# Nanobody recognition of a TlpA family disulfide reductase

The target was a TlpA family protein disulfide reductase from Actinomycetota, possibly a single domain of it.

Target sequence: MRLNLCVRALRLLFVLSLLTGAGCTKSTNANPFPPCTPHSFTSPGKPLPDCTFEGFNGSPTLRLATLRGKPTVLNFWASWCIQCIGEMPAFQQVYASLGGKVAFVGINVLNLQGETMGAGQAFAKRTGVHYKLAFDPHGLLYGHFQNPLRPAMPITVFVDARGIVKELNIGALDAKTLRQKIKTDFGIT

The binder was a 123-residue nanobody, numbered here sequentially rather than by an antibody scheme.

Starting sequence: QVQLQESGGGLVQAGGSLRLSCTASGRTFSELVMGWFRQAPGKEREFVATVGLSPSDTDYADSVKGRFTISRDNAKNTVYLQMNSLKPEDTAVYYCAAAYFPGYGTGVPTTYWGQGTQVTVSS

Backbone model:
């Protein structure tokens, strides 16, 4: 009695195996983002790596693949960065008007020149920004854009809705320049 | 820990060439971004060149572009600096530098330095 069920189950598995075998050279392109691993530096025209980051203040983890479908401004910062202090209020101003059309993500680069989670959280609180914040605890994504022998801060990366890097900006941006880059890179005003 | 040893410095006439080498200790060389810095007397240490994990990921100071070439040989744990068309202003102590590519290594990111090798370019 139970032996016939095993034989029928084996035949169903064999048929499913043949069907999956015939169509199971499935593309490894189910996730078109490259993996978030140490690799060559990333330049404009290349896809953004699929990294996952811890969110601030108990917020959910951020997986970069979830940003597809919407243009994104990624801003890399650290609490010791004087130019980051000056620019983050400008990012908040632009976010307040364009955040419905453009995703804003501020990424705190942990361990870069001694950056700590506590220092990053205190800095973010002082700036008063309300857009999404996350930690890059391994510097994996930051390292795709900056050389560790010549680190630069802040950097801002403009990523289109397909996940393609459009522009890399090194140094602080004011609100006017940030709006102009969003218009140029994404066609959004 | 990473230990770096430079070689190949010396005295050369203006317009001449030198090749510097830097050998890194251990099995971690393929995880290191490698570079060269230099320090002339009375000046601050300045960037010269870097090479990333991929040999094509190179960057140069404007003052050396077209004259200097950085390369790496992972099988020998060695980075090279080919210096052509040398000028008296290239006279300096040249330092090999290394840092883990982000996501490798443990703890706080650190730059490792060699002891330096003297390059002197006479007019």
């Amino acid at each position: 009695m139970r032996l016939n069920l095993c034989v029928r189950a084996l035949r169903l598995l064999f048929v499913l195996s043949l069907l999956t075998g015939a169509g199971c050279t499935k593309s490894t392109n189910a996730n078109p983002f490259p993996p978030c691993t140490p690799h060559s530096f990333t330049s404009p025209g290349k896809p953004l790596p699929d990294c996952t980051f811890e969110g601030f203040n108990g917020s959910p983890t951020l997986r970069l693949a979830t940003l597809r479908g919407k243009p994104t401004v990624l801003n890399f910062w650290a609490s010791w960065c004087i130019q980051c202090i000056g620019e983050m209020p400008a990012f908040q101003q632009v976010y307040a008007s364009l955040g419905g059309k453009v995703a804003f993500v501020g990424i705190n680069v942990l361990n870069l020149q001694g950056e700590t989670m506590g220092a990053g959280q205190a800095f973010a609180k002082r700036t008063g920004v309300h857009y999404k914040l996350a930690f890059d605890p391994h510097g994996l994504l930051y390292g795709h854009f900056q050389n560790p022998l010549r680190p630069a801060m802040p950097i801002t990366v403009f990523v289109d809705a397909r996940g393609i890097v459009k522009e890399l900006n090194i140094g602080a941006l004011d609100a006017k320049t940030l709006r102009q880059k969003i218009k140029t890179d994404f066609g959004i005003t | 820990q990473v230990q770096l040893q430079e070689s190949g410095g010396g005295l050369v006439q203006a317009g001449g060439s030198l090749r510097l080498s830097c050998t890194a200790s251990g099995r971690t060389f393929s995880e290191l971004v490698m570079g060269w810095f230099r320090q002339a007397p009375g000046k601050e240490r300045e960037f010269v060149a870097t090479v990333g994990l991929s040999p094509s990921d190179t960057d140069y100071a404007d003052s050396v572009k077209g004259r200097f070439t950085i390369s790496r040989d992972n099988a020998k744990n060695t980075v090279y600096l080919q210096m052509n068309s040398l000028k008296p202003e290239d006279t300096a102590v040249y330092y090999c530098a290394a840092a883990y590519f982000p996501g490798y290594g443990t703890g706080v990111p650190t730059t490792y330095w060699g002891q330096g090798t003297q390059v002197t370019v006479s007019s």

The target site consisted mainly of loops, around Pro38–Ser43, Leu110–Gln113, Pro137–Leu140 and Gln146–Arg150, with helical Tyr142 and Gly143 alongside. All structures and binding effects described here were computed, not measured.

Each candidate was built on the reference, the best design up to that point, and compared with it. Substituted residues belong to the binder, and the partners they touched belong to the target.

## 1. F101Y/T111I

In CDR3, Phe101 rested against target Pro38, Phe41 and Gly143, while Thr111 grazed Leu149. The pair was predicted to be deleterious. Tyr101 met His39 and Pro148 and hydrogen-bonded to Gln146, and Ile111 engaged Leu149. However, the binder shifted and its Pro102 left Gly139 and Gly143, which may have outweighed those gains.

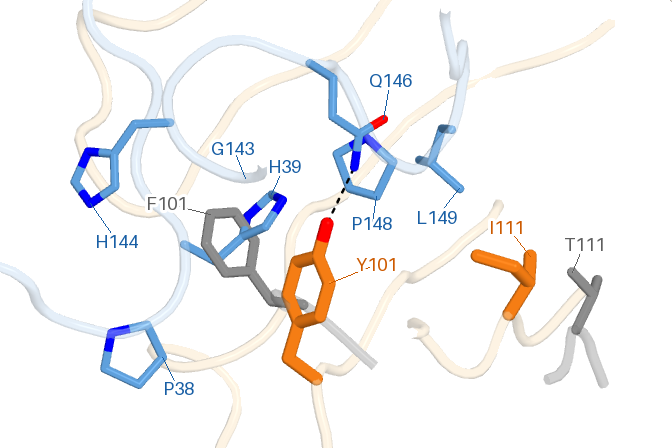
F101Y/T111I near target His39, Gln146 and Leu149, with old side chains gray, new ones orange and target residues blue. The close-ups each come from a single predicted structure, whose polar contacts are dashed; the text follows the consensus of the predictions, so the two can differ.

## 2. L53V/P102R/V108P

Leu53 in CDR2 brushed Pro38; in CDR3, Pro102 lay against Gly139, Gly143 and Pro148, and Val108 had no steady partner. The candidate came out behind in the prediction. In a shifted pose, Arg102 reached Pro38 while Val53 and Pro108 held nothing steadily. A long, charged side chain probably fitted the proline's niche poorly.

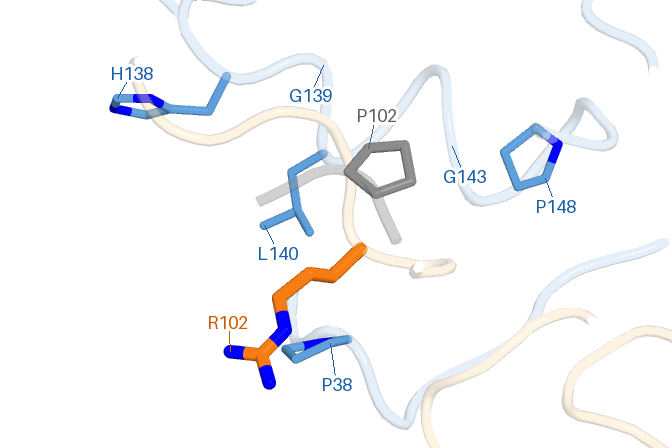
P102R with target Pro38, Gly139, Gly143 and Pro148.

## 3. P102V/G103T

Pro102 was replaced along with Gly103, whose backbone hydrogen-bonded to that of His138. This was a poorer predicted binder. The pose moved, Val102 found no stable partner and Thr103 only skimmed His138. The loop may have needed glycine's flexibility for that backbone bond.

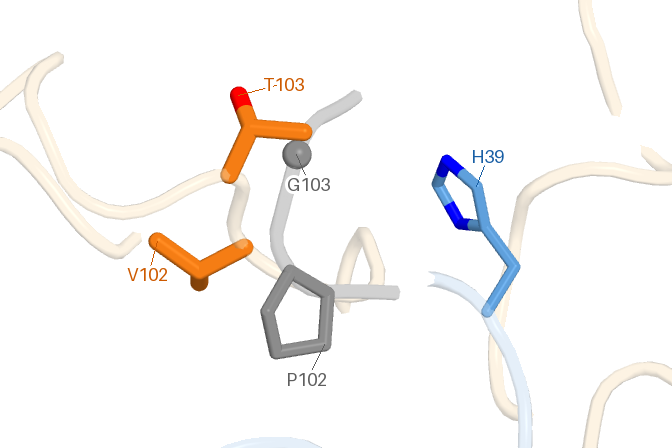
P102V/G103T near target His39, with the old binder overlaid on the new pose.

## 4. V33I/G103A/Y104K

Val33 in CDR1 touched Pro148 and Leu149, Gly103 bonded to His138, and Tyr104 leaned on Pro38. Together the substitutions were predicted to be deleterious. The binder could not be placed reliably, so the cause remained unclear.

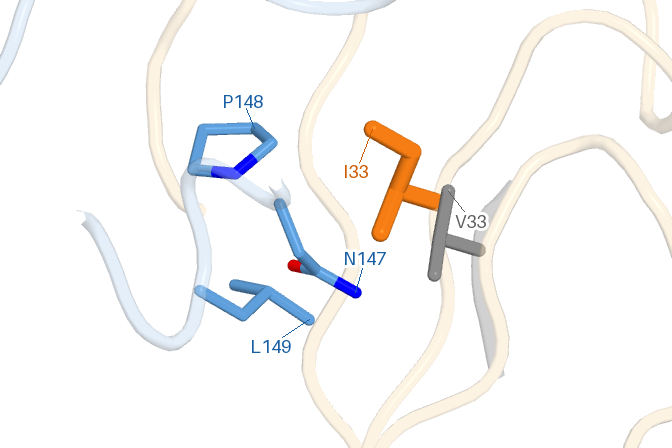
V33I beside target Asn147, Pro148 and Leu149.

## 5. F101E/Y104F

Both CDR3 rings touched Pro38, and Phe101 also met Phe41 and Gly143. The prediction put this candidate behind, with no dependable pose. A carboxylate in place of a ring plausibly suited these nonpolar neighbors badly.

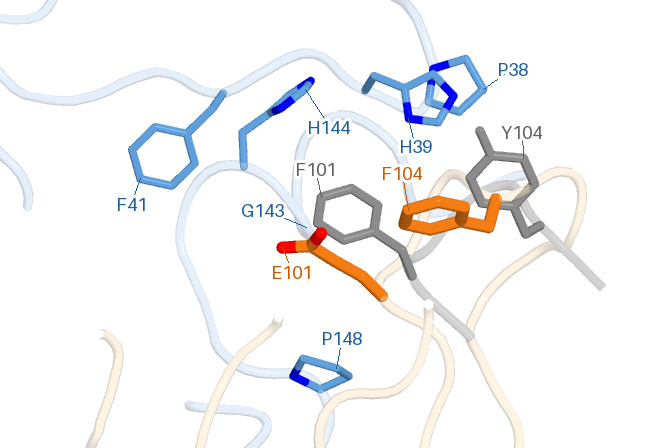
F101E/Y104F with target Pro38, Phe41 and Gly143.

## 6. D57Y/Y100H/G107A

Asp57 in CDR2 contacted Ser40 and Phe41 and hydrogen-bonded to the Phe41 backbone. In CDR3, Tyr100 grazed Pro148 and Gly107 had no regular partner. The result was a far poorer predicted binder whose placement was uncertain. Losing the aspartate's bond was one possible cause.

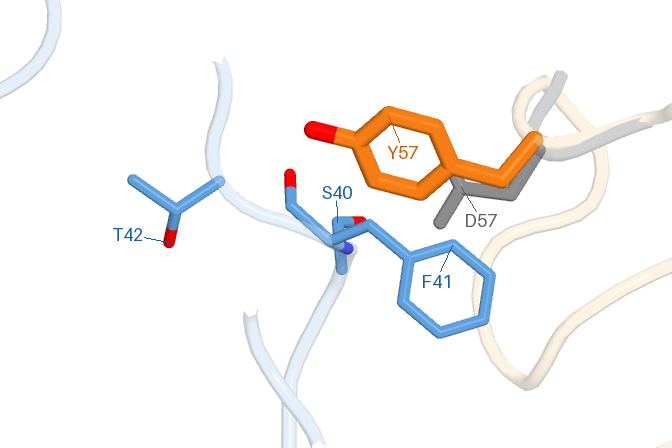
D57Y overlaid on the earlier pose, near target Ser40, Phe41 and Thr42.

## 7. G35D/S54T/D59E

Gly35 in CDR1 lightly touched Leu149; in CDR2, Ser54 brushed Ser40 and Asp59 formed a salt bridge with Arg150. This set was predicted to be strongly deleterious. No trustworthy pose emerged. Charge beside the leucine, or a longer acid facing the arginine, could have been responsible.

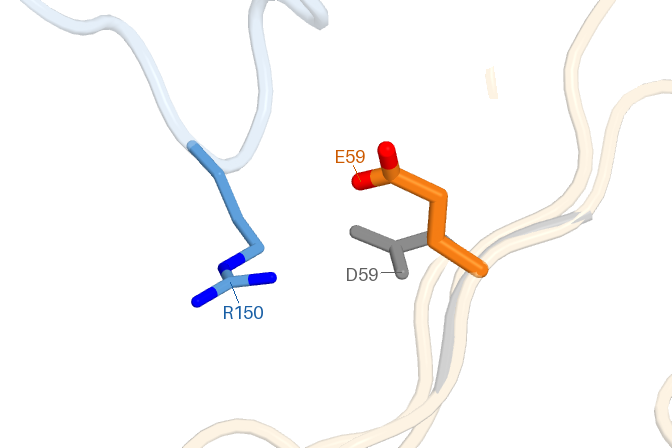
D59E overlaid on the earlier pose, facing target Arg150.

## 8. V33L/M34L

In CDR1, Val33 sat against Pro148 and Leu149, and Met34 made marginal contact with Leu149. The candidate fell far behind in the prediction and lacked a reliable pose. As neither isoleucine nor leucine had given one, space at position 33 may have been tight, although neither was tested alone.

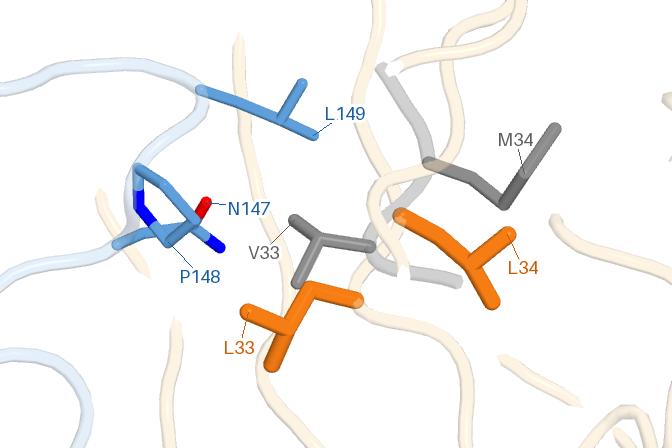
V33L/M34L beside target Asn147, Pro148 and Leu149.

## 9. L53D/A98Y

Leu53 skimmed Pro38, and Ala98 in CDR3 skimmed Leu149. Replacing them gave a poorer predicted binder. Asp53 only brushed Ser40 and Phe41, and Tyr98 remained peripheral to Leu149. The likely cost was a shift that separated binder Ala97 from Leu149, Phe101 from Phe41 and Pro102 from Gly139.

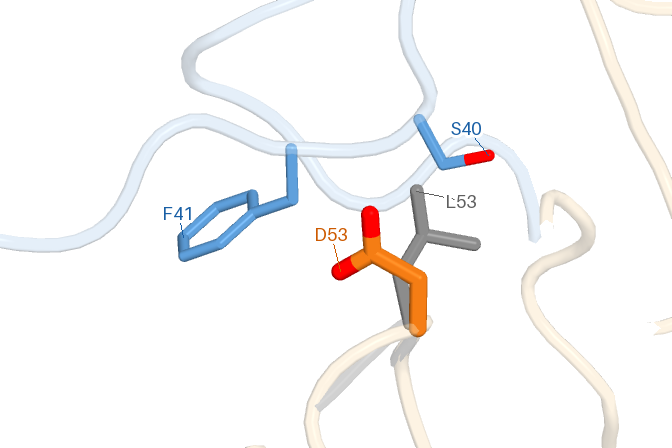
L53D near target Ser40 and Phe41, with the old binder overlaid on the new pose.

## 10. T50D/D59E/T111L

Thr50 in CDR2 hydrogen-bonded to Asn147 and touched Leu149, Asp59 paired with Arg150, and Thr111 grazed Leu149. The combination was predicted to be strongly deleterious, and its pose was unresolved. As in candidate 7, an acid near the leucine accompanied D59E, so the two explanations could not be separated.

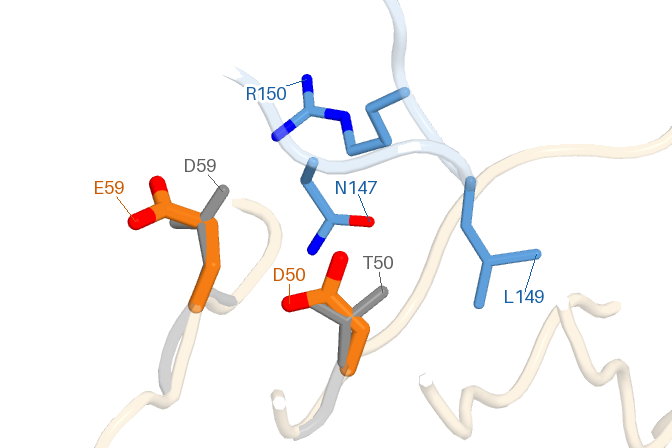
T50D/D59E overlaid on the earlier pose, with target Asn147, Leu149 and Arg150.

## 11. G52Y/T111I

Gly52 in CDR2 scarcely reached Phe41, and Thr111 scarcely reached Leu149. This candidate came out far ahead in the prediction and became the reference. Tyr52 lay against Phe41 and Asn147, and Ile111 against Leu149. The binder shifted, its Asp57 now hydrogen-bonding to Ser43 and forming a salt bridge with Lys46. The ring probably filled space left empty by glycine, though its share of the gain was not isolated.

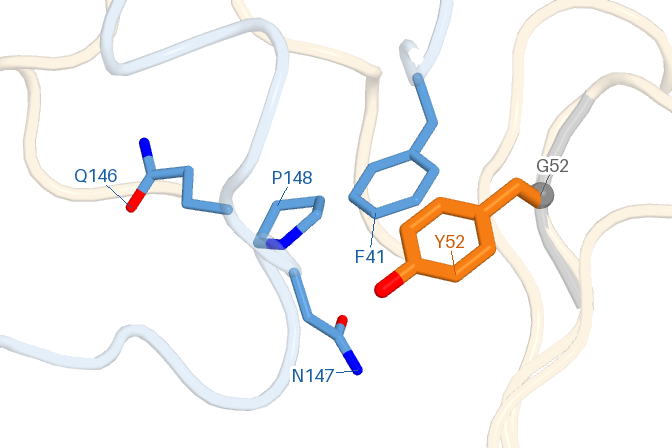
G52Y with target Phe41 and Asn147, with the old binder overlaid on the new pose.

## 12. Y104R/G105Y

Tyr104 now rested on His138 and Leu140, while the Gly105 backbone bonded to His138, Gly139 and Gln146. The pair was predicted to be deleterious, and the pose moved. Tyr105 took over the ring contacts and kept a bond to His138, but Arg104 made only glancing contact. The lost backbone bonds to Gly139 and Gln146 may explain the decline.

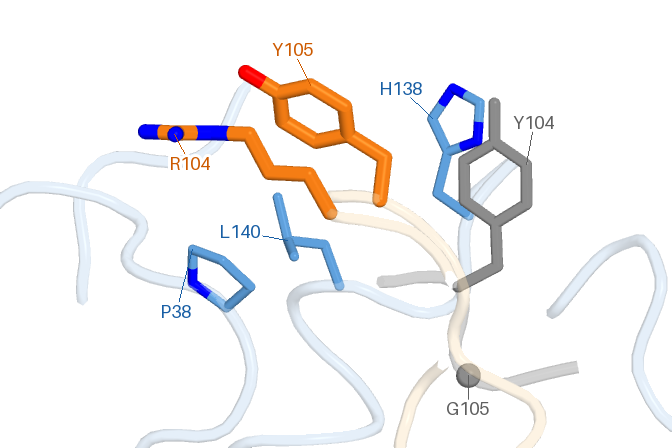
Y104R/G105Y near target Pro38, His138 and Leu140, with the old binder overlaid on the new pose.

## 13. L53R/F101Y/G107L

Leu53 brushed His39, Phe101 lay along His39, Ser40 and Phe41, and Gly107 still lacked a steady partner. The substitutions were predicted to be beneficial, and all were carried forward. In a shifted pose, Arg53 stayed marginal, Tyr101 met His39 and Pro148, and Leu107 settled against target Asn111, Leu112 and His138. This added hydrophobic contact was the likeliest source of the gain.

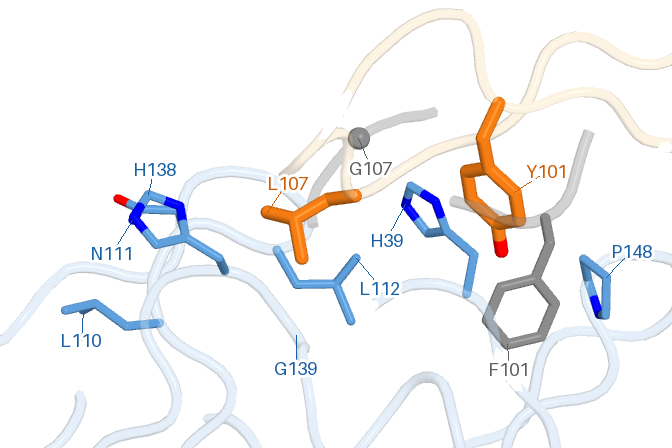
F101Y/G107L with target His39, Asn111, Leu112 and His138, with the old binder overlaid on the new pose.

## 14. P102V/T106G

Pro102 by now had no consistent partner, and the Thr106 backbone hydrogen-bonded to His39. The candidate was a poorer predicted binder. Val102 remained unengaged, while Gly106 bonded to the backbone of target Asn111. Binder Leu107 lost its contact with that asparagine, suggesting that a more flexible loop seated the leucine less well.

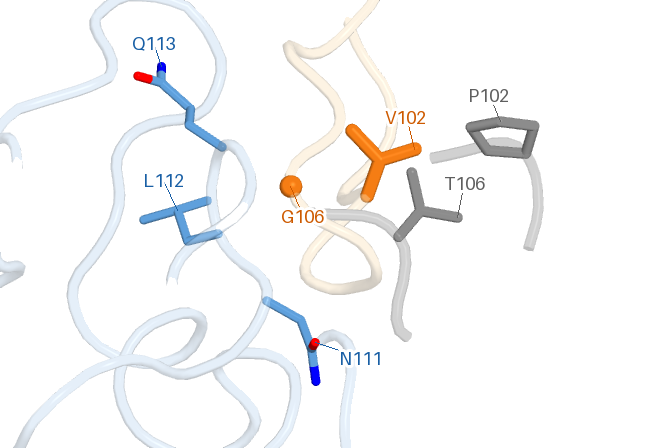
P102V/T106G near target Asn111, Leu112 and Gln113, with the old binder overlaid on the new pose.

## 15. D57E/L107G

Asp57 touched Phe41 and bonded to Ser43; Leu107 covered target Asn111, Leu112 and His138. The prediction placed this candidate far behind. Glu57 preserved the aspartate's contacts, whereas Gly107 only grazed Leu112 and His138, and binder Thr106 lost its bond to His39. This pointed to removal of the leucine as the main cost.

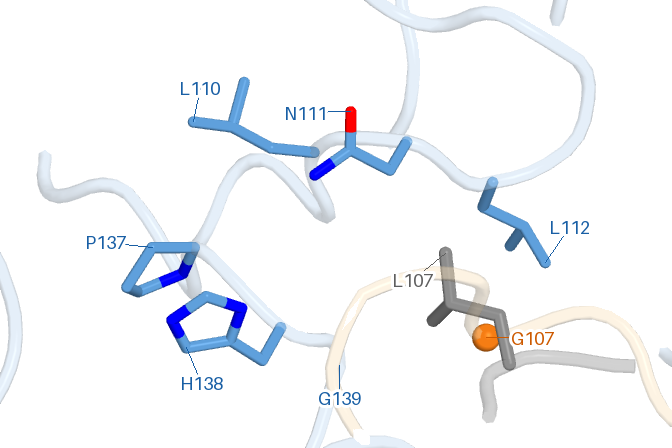
L107G with target Asn111, Leu112 and His138.

## 16. Y52L/D57S

Tyr52 and Asp57 both touched Phe41, with the former also meeting Asn147 and the latter bonding to Ser43. Changing both was predicted to be strongly deleterious. No credible pose was found, perhaps because the smaller side chains weakened CDR2's hold around Phe41.

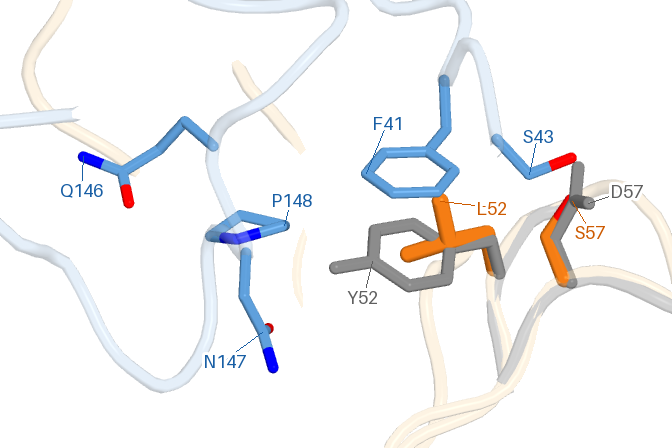
Y52L/D57S overlaid on the earlier pose, with target Phe41, Ser43 and Asn147.

## 17. P102V/V108E

Pro102 had no steady contact, and Val108 just brushed Leu112. This better predicted binder became the reference. Val102 nestled against Tyr142, Gly143, Gln146 and Pro148, while Glu108 lay along Leu112 and Gln113 and hydrogen-bonded to the Gln113 backbone. Because Val102 had been idle in candidates 3 and 14, the glutamate may have anchored the loop so that the valine could engage.

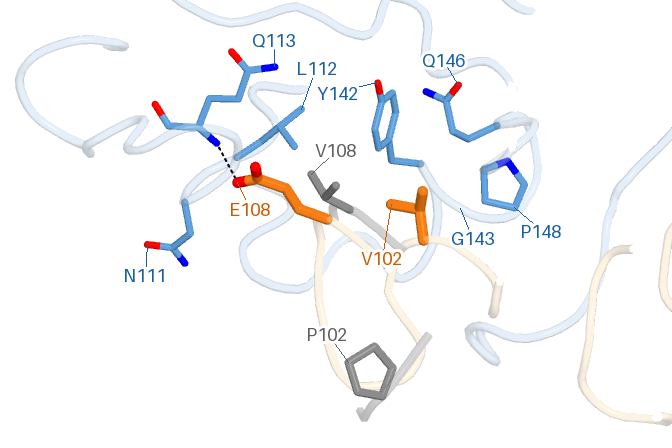
P102V/V108E with target Leu112, Gln113, Tyr142 and Pro148, with the old binder overlaid on the new pose.

## 18. D57Y/V102I

Asp57 held Phe41 and Ser43, and Val102 occupied the patch formed by Tyr142, Gly143, Gln146 and Pro148. The candidate came out far behind in the prediction. Tyr57 turned to Pro44 and Leu168, Ile102 only skimmed Pro38 and His39, and binder Glu108 lost contact with Leu112. Either larger side chain may have been too bulky for its original place.

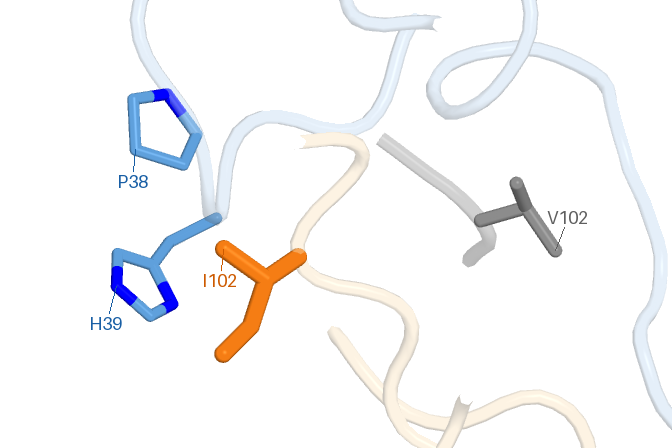
V102I near target Pro38 and His39, with the old binder overlaid on the new pose.

## What the predictions favored

The best design was candidate 17, carrying G52Y/L53R/F101Y/P102V/G107L/V108E/T111I. It was a far better predicted binder than the starting nanobody, and its interface was modelled with confidence.

Final sequence: QVQLQESGGGLVQAGGSLRLSCTASGRTFSELVMGWFRQAPGKEREFVATVYRSPSDTDYADSVKGRFTISRDNAKNTVYLQMNSLKPEDTAVYYCAAAYYVGYGTLEPTIYWGQGTQVTVSS

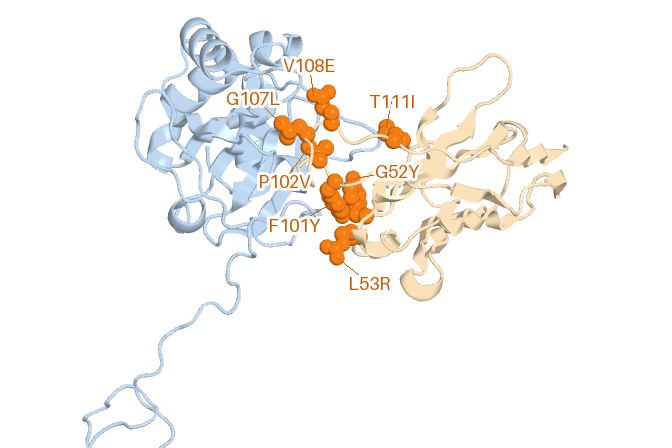
The final complex, with the target pale blue, the binder pale orange and side chains differing from the start as orange spheres.

The predictions favored nonpolar cover for target Pro148 and Leu149, supplied by binder Val33, framework Phe37, Ala97, Ala99 and Ile111. Beside these, binder Thr50 hydrogen-bonded to Asn147 and framework Phe47 lay against Arg150.

The target's His39–Ser43 loop suited aromatic side chains at binder positions 52, 101 and 104, with hydrogen bonds from Arg53 to the His39 backbone and from Asp57 to Ser43. CDR3 fared best with compact valine at 102 against the helix, leucine at 107 against target Leu112 and His138, and glutamate at 108 bonding to the Gln113 backbone.

The predictions disfavored candidates that enlarged binder Val33, placed acids near target Leu149, replaced binder Asp57, Asp59, Tyr104, Gly103 or Gly105, or removed the side chain of Leu107. These changes always came with others, so individual effects remained inferences. Context also mattered, since F101Y, P102V and T111I each appeared in both favored and disfavored candidates.